The target is adenylyl-sulfate kinase.

Target sequence: MILIQFTGLSGSGKTTLAENVRQLLIEKSYKVEVIDGDVYRKTICKDLGFSKEDRCENVRRLFNVGRNFIGADTIVLMSVINPYESLRNELRNHEFVRTVFLDCSISNLIKRDPKGLYKKALLPDHDVNKINNFTGISDVFEVPSKADLVLKTDLETIPFSTHKLYNFILNSLSDLA

Starting minibinder sequence: QNYDFYIESTFFDKNEKGNDVLWVVVVLKSSDMDLKKVRREVKEIMRRKGYKEEIRSAFLSYN

Modelled complex:
């Protein structure tokens, strides 16, 4: 089976595309697991802070969860920001991994701010609602130099991006077989 | 001036008080750079260019 590691800024459409593709794959009788970084922060990653080292360790732990599902004939979709090239390359060394870049311009994300998160990242330091260590604002996003699929989510419709990802997954399963 | 970054683009937006802010999309030569230092340098550059607005920076890098 295959593991898709997403990479992309907050608001680029990772969760929406993962769920839409999951529904299409389930209709074809595939087993699918979506690994959402926010969900797992409450359990296996609750001891981790927001340093670069801890953020890399967060992704490694999620990857190890995903590896268990690969052994159980399950397609894995890792819905994470995944901002560091070195870690993406570390994971790519596994033959069942494919990298999908959700390419949404940071200017469009800032202007539209679809979840209100960019506004929260800019709040004063004393504000209880401030989001610290926000990728693209208070931490860097490393644009991938290598991706197996690029989805231009600020230029494409949601159905079009969903269909591209779905077909990419099916073609990649055929190539691995 | 030899900066360890370049400015990819700028755009205006409004803060919550309705005042203009200038966003600067900054591309870092290394993702390990001191972002506080980069923000200060970007602000100096924009002030020299005559911008008086609040300056905000977004950070990307390419390898």
């Amino acid at each position: 089976m295959i593991l898709i590691q997403f990479t992309g800024l907050s608001g680029s459409g990772k969760t929406t595309l993962a769920e839409n593709v999951r529904q299409l794959l389930i209709e074809k009788s595939y087993k699918v697991e979506v690994i959402d970084g926010d969900v797992y922060r409450k359990t296996i990653c609750k001891d981790l802070g927001f340093s670069k080292e801890d953020r890399c360790e967060n992704v490694r732990r999620l990857f190890n969860v995903g590896r268990n599902f690969i052994g159980a004939d399950t397609i894995v979709l890792m819905s994470v920001i995944n901002p560091y090239e070195s870690l993406r390359n570390e994971l790519r060394n596994h033959e069942f991994v494919r990298t999908v870049f959700l390419d949404c311009s940071i200017s469009n994300l800032i202007k539209r701010d679809p979840k209100g998160l960019y506004k929260k990242a800019l709040l004063p330091d004393h504000d209880v609602n401030k989001i610290n260590n926000f990728t693209g604002i208070s931490d860097v996003f490393e644009v991938p130099s290598k991706a197996d699929l690029v989805l231009k989510t600020d230029l494409e419709t949601i159905p079009f991006s969903t269909h591209k990802l779905y077909n990419f997954i099916l073609n990649s399963l055929s190539d691995l077989a | 001036q030899n900066y360890d970054f370049y400015i990819e683009s700028t755009f205006f937006d409004k803060n919550e008080k309705g005042n203009d802010v200038l966003w600067v999309v900054v591309v870092l030569k290394s993702s390990d750079m001191d972002l506080k230092k980069v923000r200060r340098e970007v602000k100096e550059i924009m002030r020299r260019k005559g911008y008086k607005e609040e300056i905000r920076s977004a950070f990307l890098s390419y390898n």

All structures and effects on binding described here are computer predictions, not measurements.

Problem: How does A58L + S61R compare with the starting design?

Solution: It is predicted to bind more weakly. L58 keeps target I106 and adds G136. R61 forms a salt bridge with target E142, but binder S31 loses its hydrogen bond there, and the new positive charge lies near target K52. These costs may outweigh the gains.

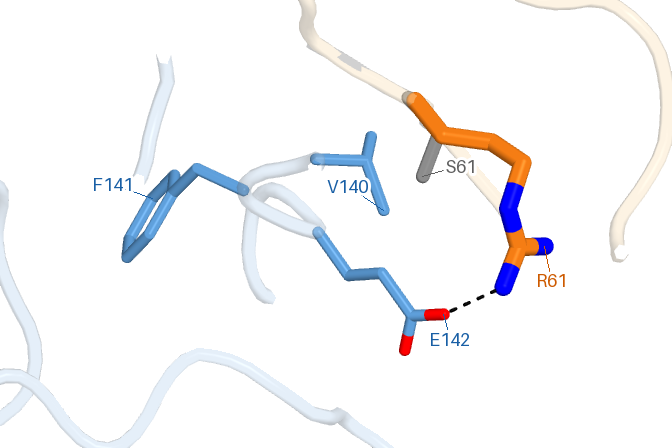
S61R beside target V140, F141 and E142, with the old side chain gray, the new one orange and target residues blue. Dashes in these pictures mark polar contacts in a single prediction; some don't hold up in repeat predictions, and the text doesn't count them.

Problem: What does R39H + R56K do to the starting design?

Solution: Predicted affinity falls. K56 still meets target L122, but in the binder's helix H39 loses arginine's hydrogen bond to the target I137 backbone, probably for lack of reach.

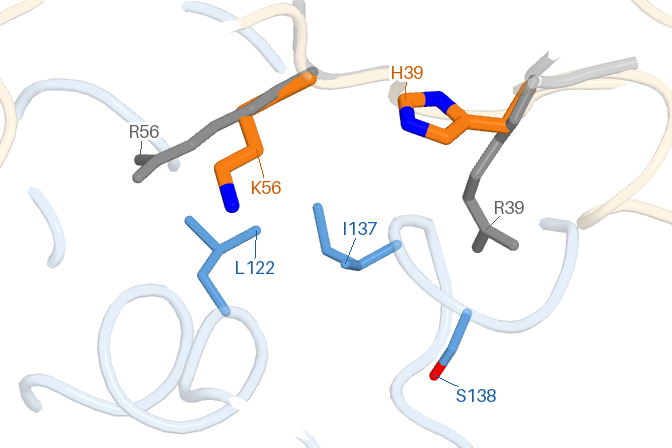
R39H and R56K with target L122, I137 and S138.

Problem: How does the starting design respond to F59L + Y62P?

Solution: The variant is computed to be strongly unfavorable, and cannot be placed reliably on the target. Originally F59, in the binder's third strand, pairs its backbone with target G136 and F141, while Y62 rests against target V143. Removing the rings or constraining the backbone with proline could disturb this pairing.

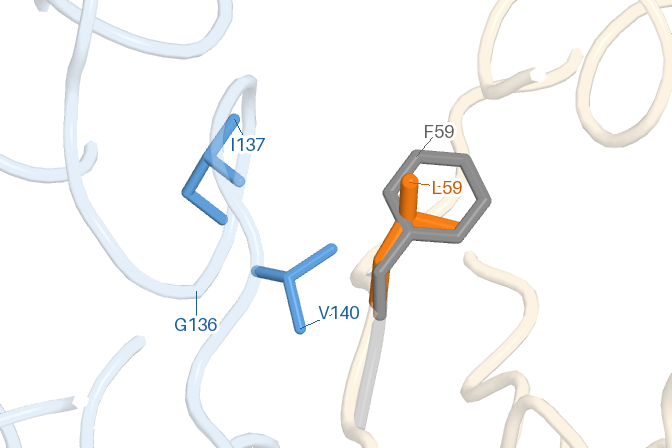
F59L near target G136, I137 and V140.

Problem: What follows from L35T + R56K in the starting design?

Solution: Predicted affinity falls sharply. Helix residue 35 trades its packing against target D139 for a hydrogen bond to the S138 backbone, and K56 adds one to the target L122 backbone. New hydrogen bonds, which compete with water, may not repay the lost packing.

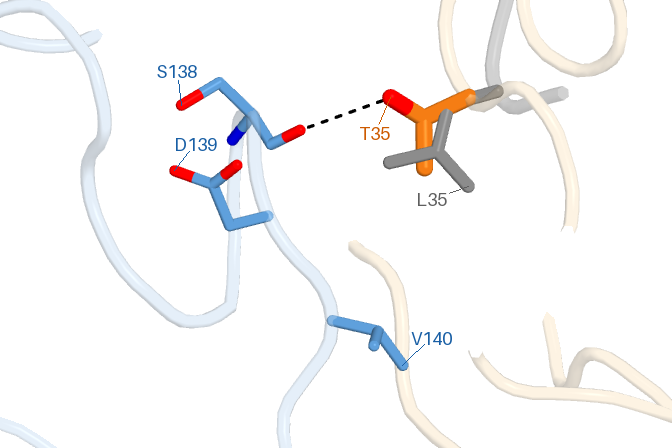
L35T beside target S138, D139 and V140.

Problem: How does F59M + N63D fare against the start?

Solution: It is predicted to weaken binding greatly. M59 keeps the backbone hydrogen bonds but loses the ring's contacts with target I137 and V140, and D63 only grazes target E85, where N63 rested. Backbone pairing alone seems insufficient.

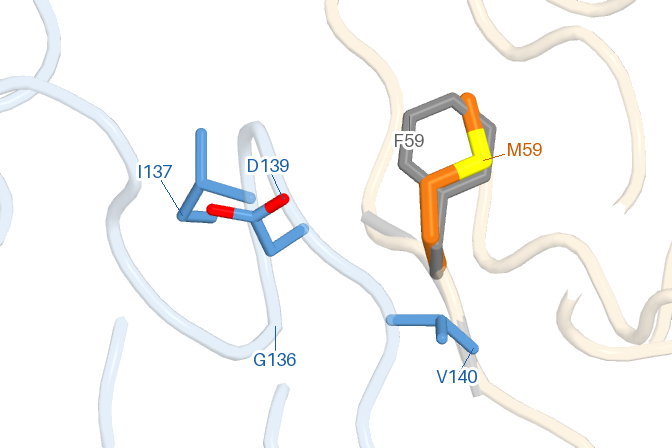
F59M with target G136, I137, D139 and V140.

Problem: What happens when the starting design takes D32E + F59V + N63L?

Solution: The predicted effect is strongly negative. No dependable complex emerges, so the fate of D32's salt bridge with target K52 is unknown. Loss of the binder's F59 ring is again a suspect, though it is not isolated.

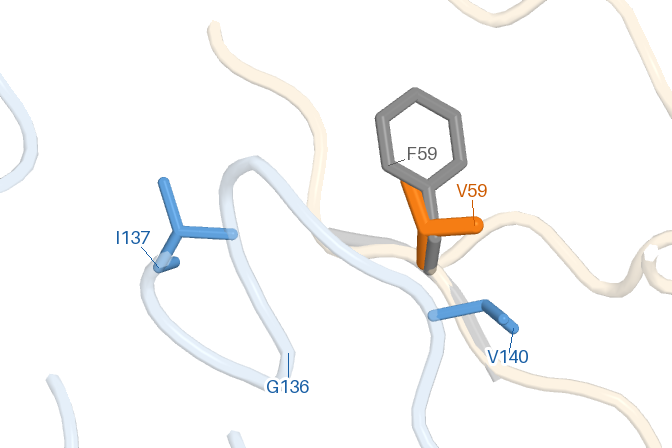
F59V near target G136, I137 and V140.

Problem: Does S31G + R39I shift the starting design's predicted affinity?

Solution: Yes, predicted affinity falls. Glycine lacks the hydroxyl with which loop residue S31 can bond to target E142, and isoleucine cannot replace R39's hydrogen bond to the target I137 backbone. Either loss could matter.

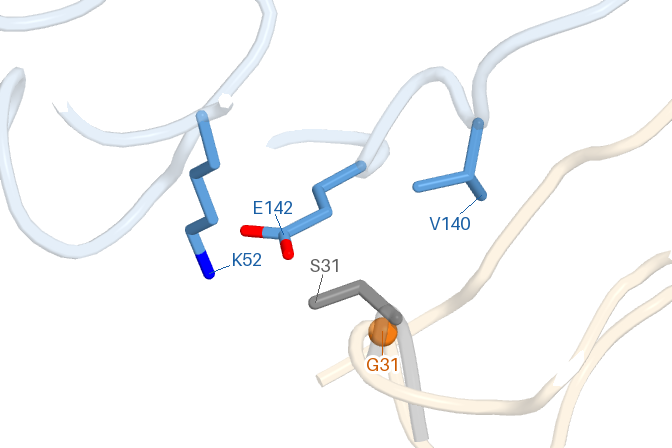
S31G with target K52, V140 and E142.

Problem: What is the effect of D13E + V25A + S57A on the starting design?

Solution: It is computed to be highly unfavorable, leaving the binder's placement uncertain. D13 and S57 had only marginal contacts, whereas V25, in the second strand, lay against target I106. Shrinking that hydrophobic side chain is a plausible cause.

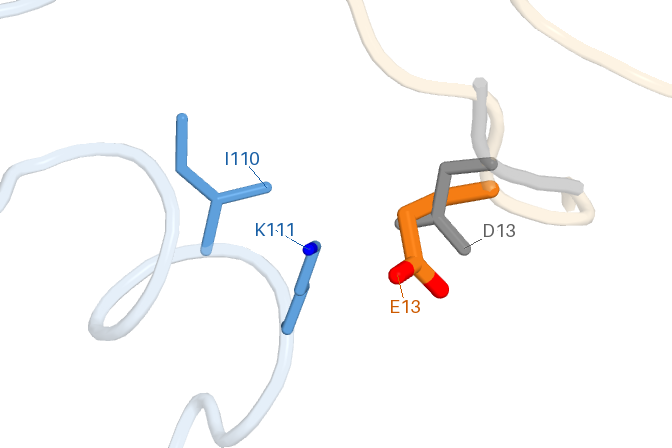
D13E beside target I110 and K111.

Problem: How does W23M + R56F compare with the start?

Solution: This variant is predicted to bind much more weakly. The broad ring of W23, in the second strand, spans target I110, L122 and I137, while methionine reaches only L122. F56 retains its contact with target L122, so suspicion falls mainly on the missing tryptophan.

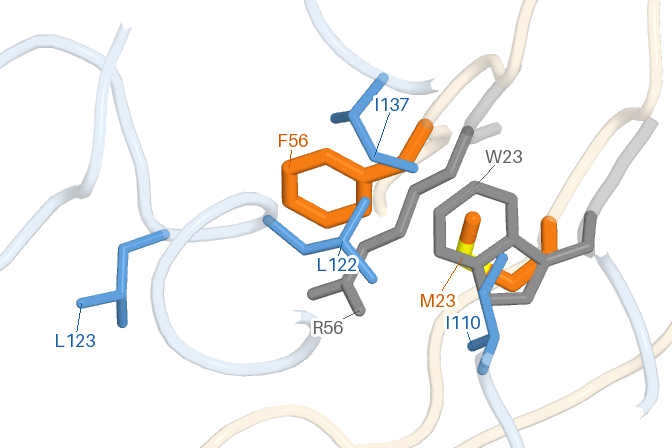
W23M and R56F with target I110, L122, L123 and I137.

Problem: What does S57V + Y62R do to the starting design?

Solution: Predicted affinity rises, making this the best design so far. V57 skims target I137 as serine did, and R62 takes over tyrosine's contact with target V143. Binder L35 gains target V140 while binder N63 leaves target E85. These small shifts do not clearly explain the gain.

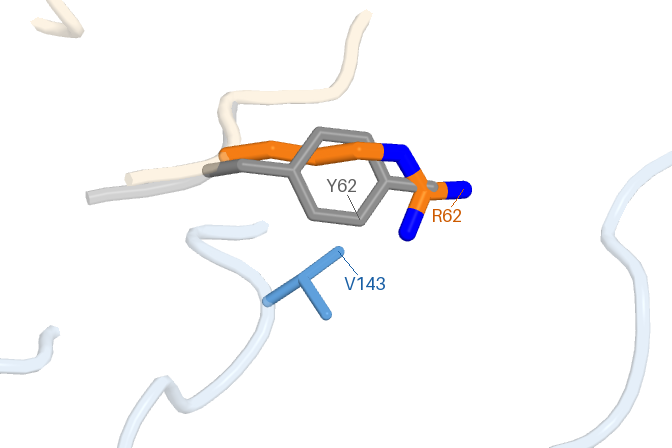
Y62R beside target V143.

Problem: With S57V + Y62R in place, what does S9E + R56A do?

Solution: It is predicted to strengthen binding, and both changes are kept. In the first strand, the longer E9 reaches a hydrogen bond with target S107. A56 still meets target L122, suggesting that a long side chain is dispensable there, and binder E16 gains contact with target K119. Either change could be responsible.

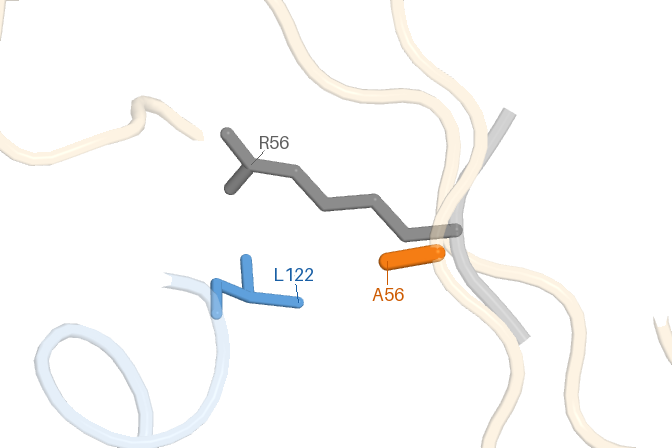
R56A beside target L122.

Problem: How does D13A + S61R affect the best design so far?

Solution: Predicted affinity is about the same, so neither change is kept. Residue 13 stays at the fringe, near target I110. R61 forms a salt bridge with target E142 as binder S31 loses its hydrogen bond there, apparently exchanging one partner for another.

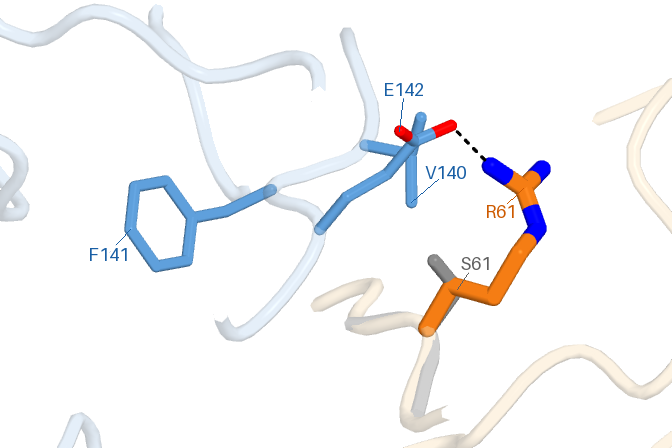
S61R with target V140, F141 and E142.

Problem: How does that same design respond to D13A + S30K + A58L?

Solution: The predicted effect is positive, and all three changes are carried forward. L58 adds target G136 to its I106 contact, A13 settles against target K111, and K30 makes no lasting contact. Binder F11 also gains target I106, and binder W23 gains target Y118. Fuller hydrophobic packing may explain this, in which case S61R may have masked the benefit of A58L earlier.

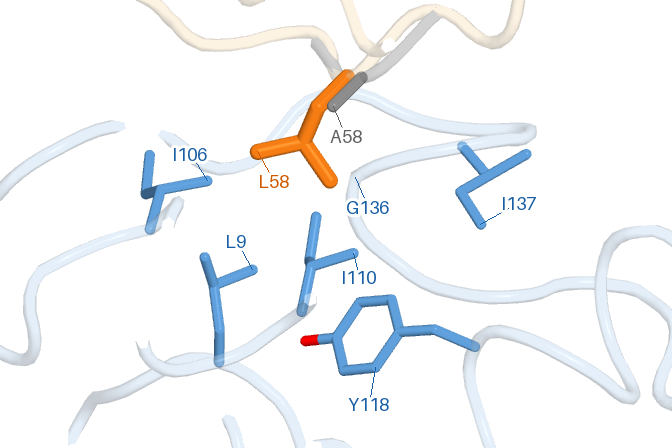
A58L among target L9, I106, I110, Y118, G136 and I137.

Problem: What does E9D + K14G + L58V do to the best design so far?

Solution: It is computed to be roughly neutral and is not adopted. The shorter D9 loses the hydrogen bond to target S107, V58 keeps target I106 but not G136, and residue 14 remains peripheral. Neither lost contact appears essential.

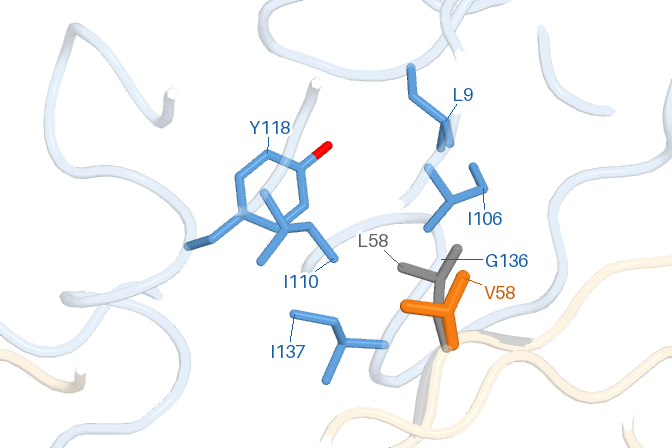
L58V among target L9, I106, I110, Y118, G136 and I137.

Problem: How does L58K + F59R + L60F compare with the best design so far?

Solution: Predicted affinity drops steeply, with no trustworthy bound arrangement. The original three side chains cover target I106, I137, V140, F141 and V143. Burying two positive charges on such a nonpolar surface is probably costly, and the bulkier F60 may fit poorly.

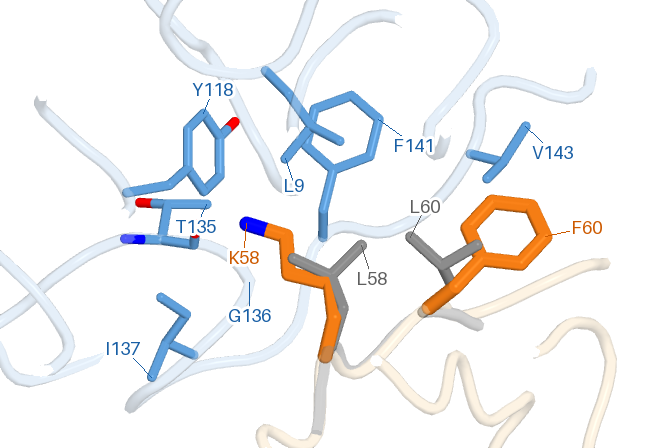
L58K and L60F, laid onto the earlier design's pose, near target Y118, G136, I137, F141 and V143.

Problem: What does N15D + S61V do to the best design so far?

Solution: Predicted binding hardly changes, and the variant is set aside. V61 preserves the backbone hydrogen bonds to target F141 and V143 and adds contact with V140 and E142, while binder S31 regains its bond to target E142. Residue 15 only brushes target K119. The extra contacts bring no evident benefit.

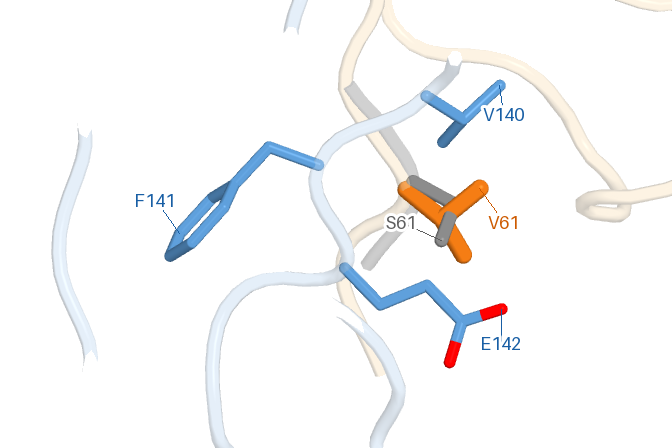
S61V beside target V140, F141 and E142.

Problem: How does the best design so far respond to A13N + F59Y?

Solution: The predicted effect is about neutral, and neither change is kept. Y59 reproduces phenylalanine's contacts, consistent with a preference for an aromatic ring. N13 gains a hydrogen bond to the target I110 backbone, perhaps offset by losses elsewhere, including binder R39's bond to target I137.

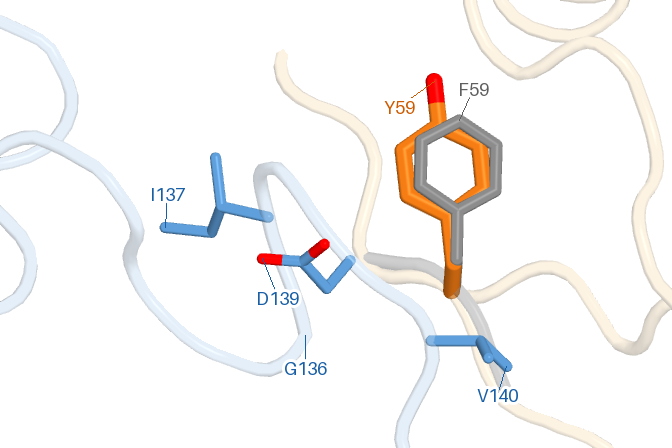
F59Y with target G136, I137, D139 and V140.

The best design overall carries S9E + D13A + S30K + R56A + S57V + A58L + Y62R. It is predicted to bind far more tightly than the start, with a confidently modelled interface.

Final sequence: QNYDFYIEETFFAKNEKGNDVLWVVVVLKKSDMDLKKVRREVKEIMRRKGYKEEIAVLFLSRN

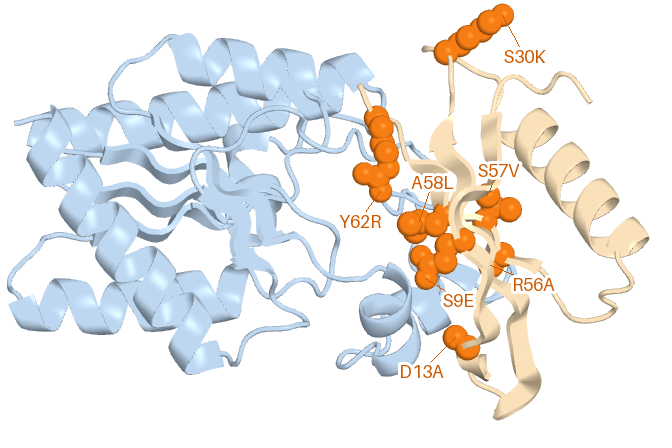
The final complex, with the target pale blue, the binder pale orange and side chains that differ from the start as orange spheres.

The predictions favor a binder whose residues 59 and 61 pair their backbones with target G136, F141 and V143, surrounded by hydrophobic packing. On the binder, that means an aromatic ring at 59, tryptophan at 23, and aliphatic side chains at 25, 58 and 60 around target I106. They also favor keeping L35 and R39 in the helix, although R39's hydrogen bond may be expendable. Glutamate at 9, alanine at 13 and 56, valine at 57 and arginine at 62 accompany predicted gains.

The predictions argue against removing the binder's rings at 23 and 59, shrinking its V25, or placing charge at 58 and 59 or proline at 62. Arginine at 61 offers no evident advantage despite its salt bridge. Because every variant combines changes, each preference for a single position remains an inference.